Interviewer: The target is the DRBM domain-containing protein from Erysiphe neolycopersici.

Target sequence: MAGKYQVLLRILCVARGWDRPEYEIVKGNCGFYVIVVVNGYSFTGEEAYELDYAKELAAQEAYNYFK

Starting nanobody, numbered sequentially: QVQLVESGGGLVQAGDSLRLSCAASGRTDSIKFVAWFRQAPGKEREFVAAIFASSDRTYYADSVRGRFTISKDNAKNTVNLRMNSLKSEDTAIYYCAAYSSTRPMKISDASDWNYWGQGTQVTVSS

Computed backbone of the complex, before any changes:
Amino acid sequence: MAGKYQVLLRILCVARGWDRPEYEIVKGNCGFYVIVVVNGYSFTGEEAYELDYAKELAAQEAYNYFK
Amino acid sequence: QVQLVESGGGLVQAGDSLRLSCAASGRTDSIKFVAWFRQAPGKEREFVAAIFASSDRTYYADSVRGRFTISKDNAKNTVNLRMNSLKSEDTAIYYCAAYSSTRPMKISDASDWNYWGQGTQVTVSS
């Protein structure tokens, strides 16, 4: 189940006519961090133990930047 | 610290192919993206192509899509740019760039990239 910011970011991209967000998962020391690319911009989220939460943190960065 | 050294530039004729290499050294484990930019005389540095360090995902400027291919060789710590069907408009100094920060960045914006090589000249004659 996608988190709040992943959903909001996808909706924002549709409304703006942008390609869907692209998530890159990177293994960190104690979990994962995620890089998301939206509209040619890159956003790096904080590391998190659970992957879906790491994705949510990256999506939050991107959503807050463009909203 | 990251050091980048470009090689493979030269003089070629229109329609030829050329392969550029970018060798990275230093703290390469912090690199998130590697890119090629180019600068023609009297012009600003323009984005050519980028690749993720952690995957094979790539991005291309429209002017080179279908003709240029960016790739990497993790064993050699190199990123390559294969340039096919070269045109006189491709004449430029080609720069390797790397990004290692966590800040938001526009991939095509040269001012957002952390590290730069010194460049290699590509000249395409007709």

Designer: All structures here are modeled, so every effect on binding is a prediction rather than a measurement.

Interviewer: What happens when the nanobody takes K32G, Y59S and I107V?

Designer: A large loss is predicted. In the parent sequence, K32 rests against target Y33 and I35, Y59 hydrogen-bonds to target E22, and I107 touches target V37 and G40. Shrinking all three may remove too much support, and the candidate has no reliable pose.

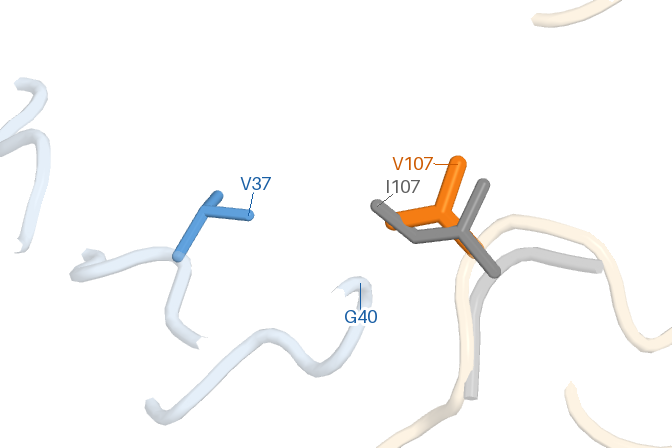
I107V near target V37 and G40, with the old side chain gray, the new one orange and target residues blue. Dashes in these pictures mark polar contacts in a single prediction; the text follows the consensus of the predictions, so the two can differ.

Interviewer: How about K32R, T102S and W113Y?

Designer: That is predicted to be damaging. In CDR1, R32 hydrogen-bonds to target Y33, but both it and binder F33 lose touch with target I35, which may cost more than the bond provides. S102 still meets target T44, and binder position 113 makes no lasting contact either way.

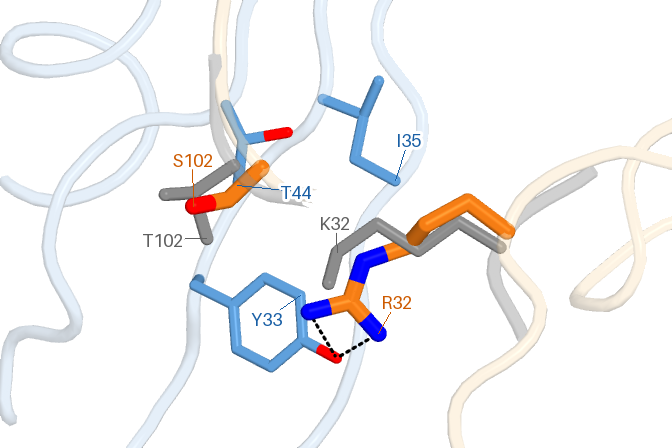
K32R and T102S with target Y33, I35 and T44.

Interviewer: And K32L with P104A?

Designer: Another predicted loss. L32 keeps target I35 but gives up Y33, while A104 in CDR3 keeps target F43 but gives up Y65. Lysine's long chain and proline's ring seem to reach aromatic surfaces that these replacements miss.

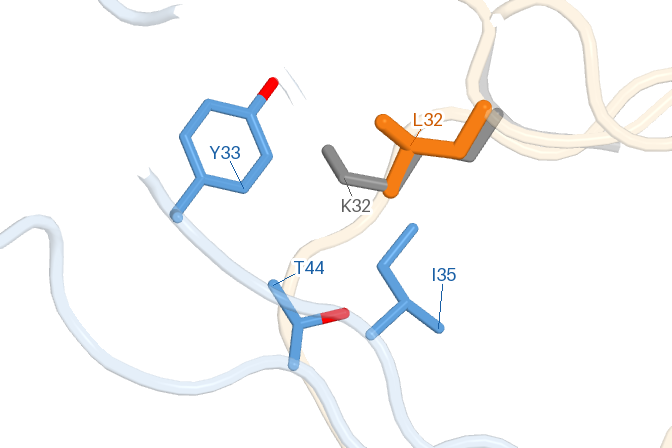
K32L with target Y33, I35 and T44.

Interviewer: What do F33W and T102S do?

Designer: They are predicted to be advantageous, and both enter the parent sequence. Binder F33 lies against target I35 and S42; tryptophan trades I35 for V37 and adds a hydrogen bond to S42. S102 retains target T44. A larger ring with a hydrogen-bond donor plausibly suits this partly polar patch, though its effect isn't isolated.

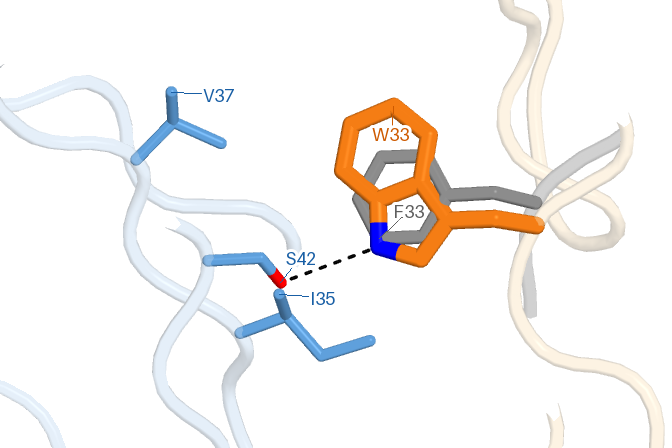
F33W with target I35, V37 and S42.

Interviewer: What follows from W33Q and K106W?

Designer: The predicted loss is large. Glutamine removes the ring that meets target V37 and S42, while tryptophan puts rigid bulk where flexible K106 lies along target Y41. No dependable pose emerges, so either could be responsible.

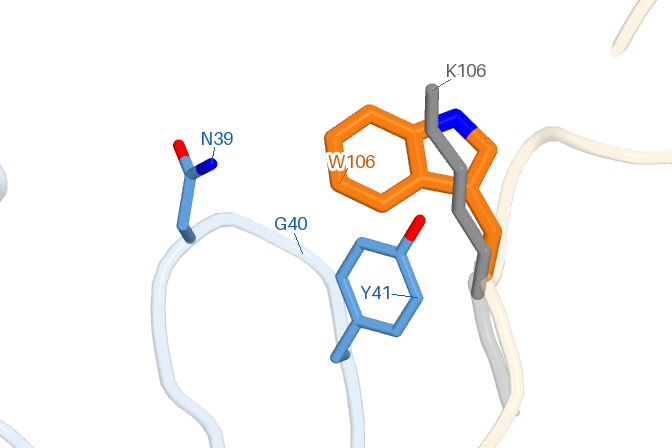
K106W with target N39, G40 and Y41.

Interviewer: What about S54R and S55H in CDR2?

Designer: The pair is predicted to be severely damaging. R54 touches target V26, as serine does, but H55 merely leans on target E24, where S55 forms a hydrogen bond. Binder F52 picks up V26, which apparently doesn't compensate.

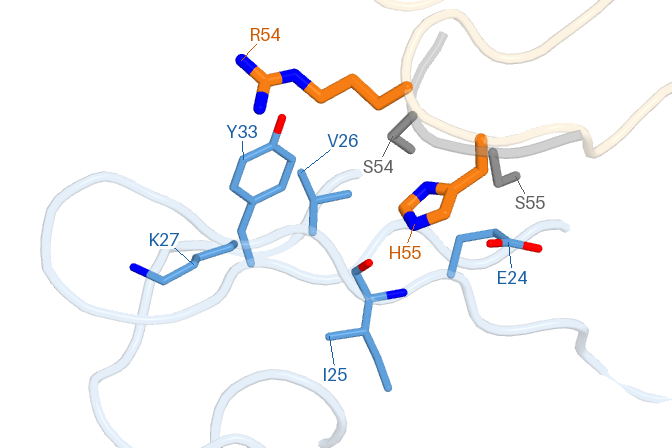
S54R and S55H with target E24, I25, V26, K27 and Y33.

Interviewer: How does a candidate with R57M and Y59T fare?

Designer: It shows a predicted loss, despite extra contacts elsewhere. Methionine still reaches target E22 and E24 but cannot form arginine's salt bridges. Short T59 loses tyrosine's hydrogen bond to E22 and its contact with target V37. This acidic patch seems to need charged and polar partners.

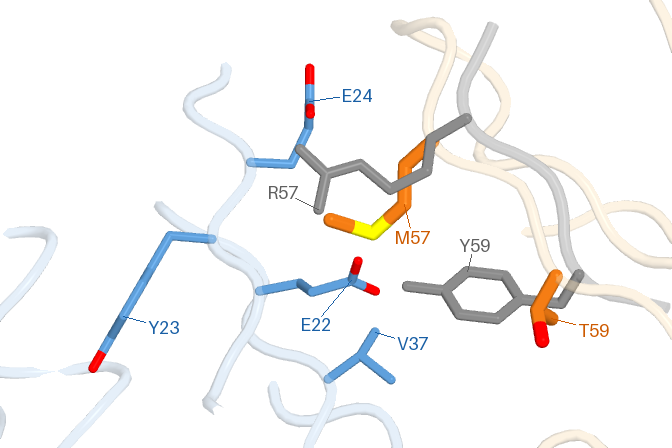
R57M and Y59T with target E22, Y23, E24 and V37.

Interviewer: And S55H paired with S102A?

Designer: A large predicted loss results. H55 hydrogen-bonds to the backbone of target I25 instead of to E24, A102 only grazes target T44, and binder K32 comes away from target Y33 and I35. Both histidine candidates lose the E24 bond, suggesting that little serine fits better, although each carries a second substitution.

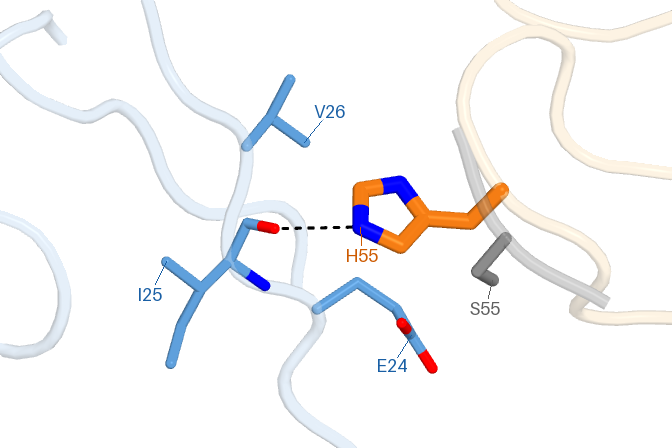
S55H with target E24, I25 and V26.

Interviewer: What comes of F52A and S102T?

Designer: They are predicted to be damaging. In CDR2, F52 spans target E24, I35 and V37, whereas alanine scarcely reaches E24. T102 maintains the contact with target T44, so the uncovered hydrophobic surface is the likelier cause.

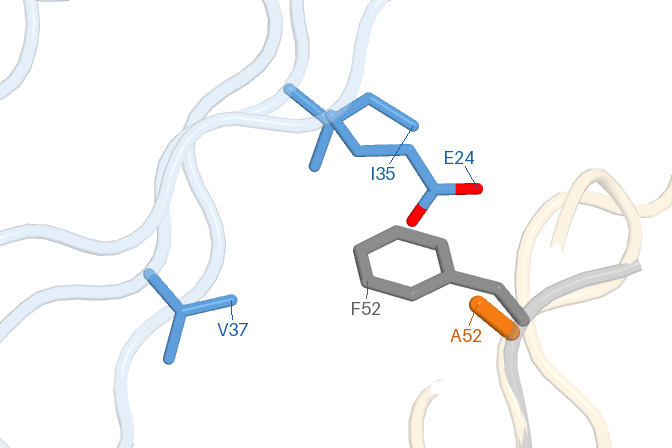
F52A with target E24, I35 and V37.

Interviewer: Suppose the substitutions are F52N and P104Q?

Designer: The prediction is a large loss, with no trustworthy pose. Polar amides replace the rings that meet target I35 and V37 at one site and F43 and Y65 at the other. Both patches probably prefer nonpolar partners, and removing proline may also loosen CDR3.

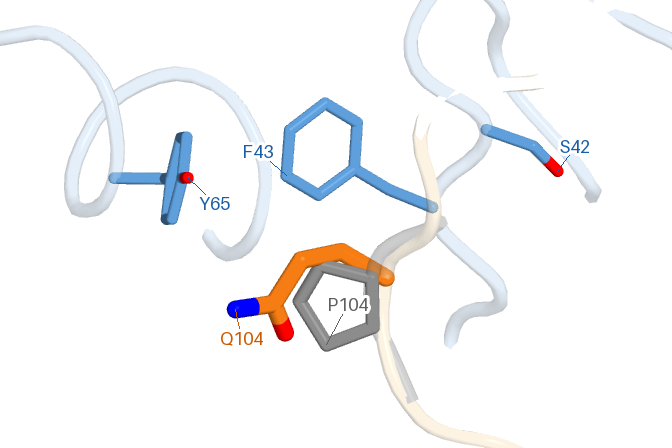
P104Q with target S42, F43 and Y65.

Interviewer: What about R57K and M105V?

Designer: These are predicted to be highly damaging. Lysine keeps the charge but loses the salt bridges to target E22 and E24, perhaps lacking arginine's reach and broad tip. V105 preserves the backbone hydrogen bond with target S42, while binder K32 and S102 lose target Y33 and T44, respectively.

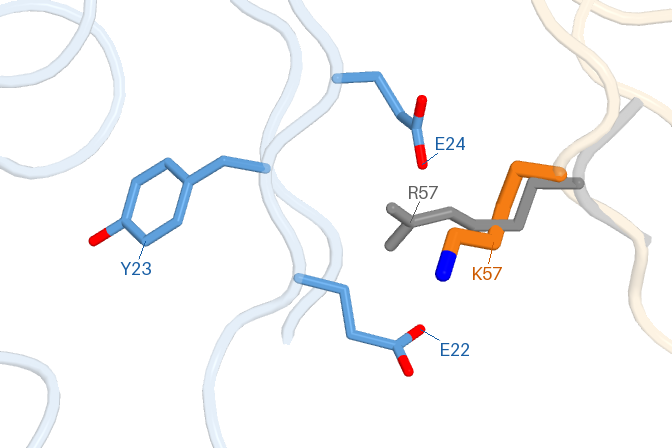
R57K with target E22, Y23 and E24.

Interviewer: How do S55N and I107T turn out?

Designer: They bring a large predicted loss, and the model cannot place the nanobody reliably. Asparagine may disturb serine's hydrogen bond to target E24. Threonine makes position 107 smaller and more polar, which could unsettle its backbone bond with target G40.

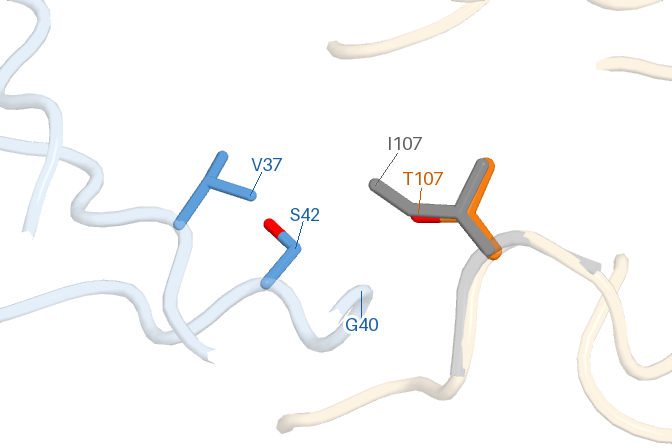
I107T laid onto the parent sequence's pose, with target V37, G40 and S42.

Interviewer: And S102T with N114D?

Designer: This is a predicted gain, and both are carried forward. Threonine meets target T44 just as serine does, and CDR3 position 114 has no persistent target contact before or after. The contacts don't explain the improvement.

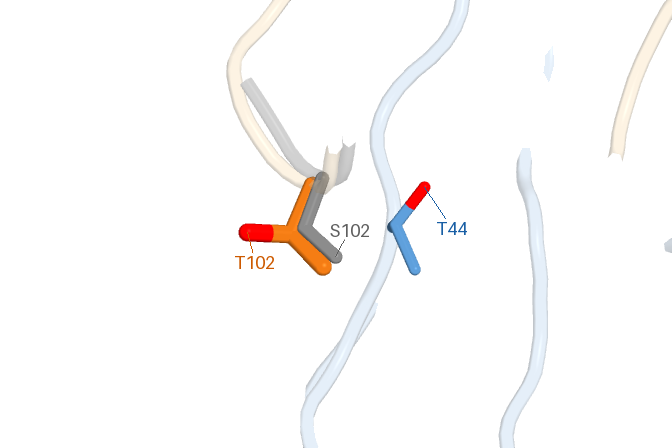
S102T with target T44.

Interviewer: What happens with F52Y, R57N and I107F?

Designer: Together they are predicted to be very damaging. Y52 keeps target I35 but trades E24 and V37 for V26, and neutral N57 loses the salt bridge to target E22. F107 keeps its backbone bond with target G40 and adds V37 and S42, yet binder K32 and S54 lose their contacts. The added bulk may shift the whole fit.

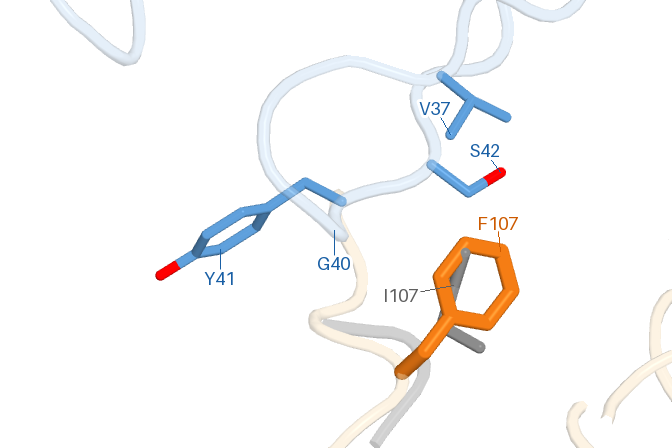
I107F with target V37, G40, Y41 and S42.

Interviewer: What about F52L, Y99F and T102S?

Designer: The combination is predicted to be advantageous and becomes the parent sequence. L52 gives up target V37 but retains E24 and I35, and binder R57 gains contact with E24. F99 makes no stable target contact, like the tyrosine it replaces, and S102 still meets target T44. Leucine may cover enough hydrophobic surface while leaving arginine room, but the credit can't be separated.

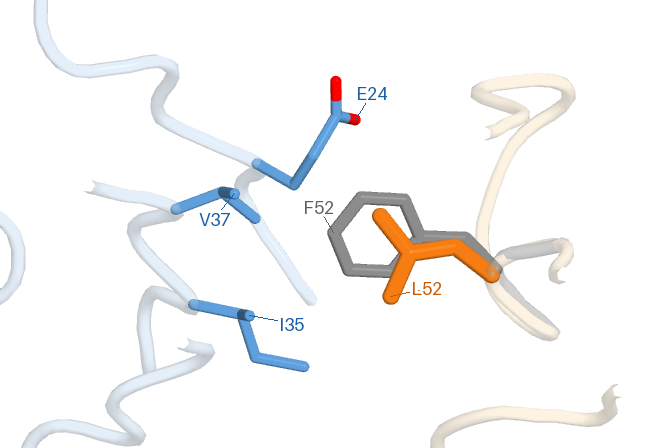
F52L with target E24, I35 and V37.

Interviewer: And R57N with I107L?

Designer: That gives a predicted loss. N57 hydrogen-bonds to target E24 but forfeits the salt bridges to E22 and E24. L107 keeps isoleucine's contact and backbone bond with target G40, so the missing charge is the more likely cause.

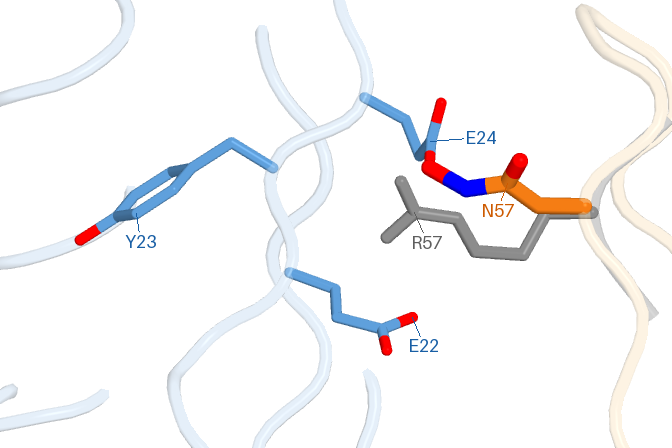
R57N with target E22, Y23 and E24.

Interviewer: Which design is best overall, and what does this target want?

Designer: The best carries F33W, F52L, Y99F, T102S and N114D, a large predicted gain over the start, with a confidently modeled interface.

Its sequence is: QVQLVESGGGLVQAGDSLRLSCAASGRTDSIKWVAWFRQAPGKEREFVAAILASSDRTYYADSVRGRFTISKDNAKNTVNLRMNSLKSEDTAIYYCAAFSSSRPMKISDASDWDYWGQGTQVTVSS

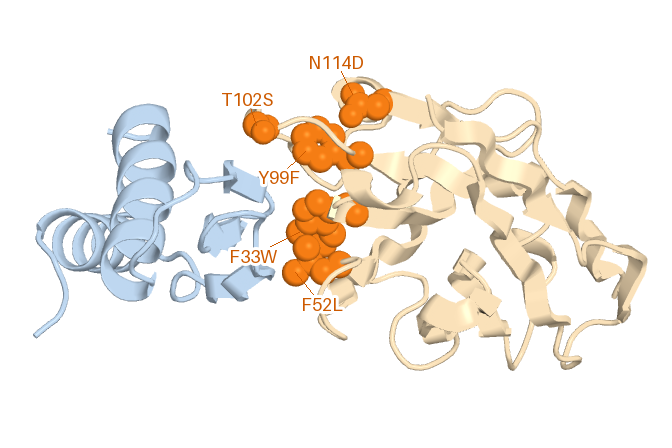
The final complex, with the target pale blue, the binder pale orange and side chains that differ from the start as orange spheres.

Designer: The predictions favor a binder that covers the target's hydrophobic strand surface and satisfies the neighboring acids. For target E22 and E24, that means arginine at binder position 57, supported by hydrogen bonds from S55 and Y59. Around target Y33, I35, V37 and S42, they favor long K32, tryptophan at 33 and a substantial nonpolar side chain such as leucine at 52.

In CDR3, they favor P104 against target F43 and Y65, K106 along Y41, and backbone bonds from M105 and I107 to target S42 and G40. Serine and threonine both appear tolerated at 102, beside target T44.

Because the substitutions come in groups, individual preferences remain inferences. The predictions argue against replacing R57, even with lysine, enlarging S55, making position 52 tiny or polar, and trading the acidic patch's salt bridges and hydrogen bonds for mere extra contact.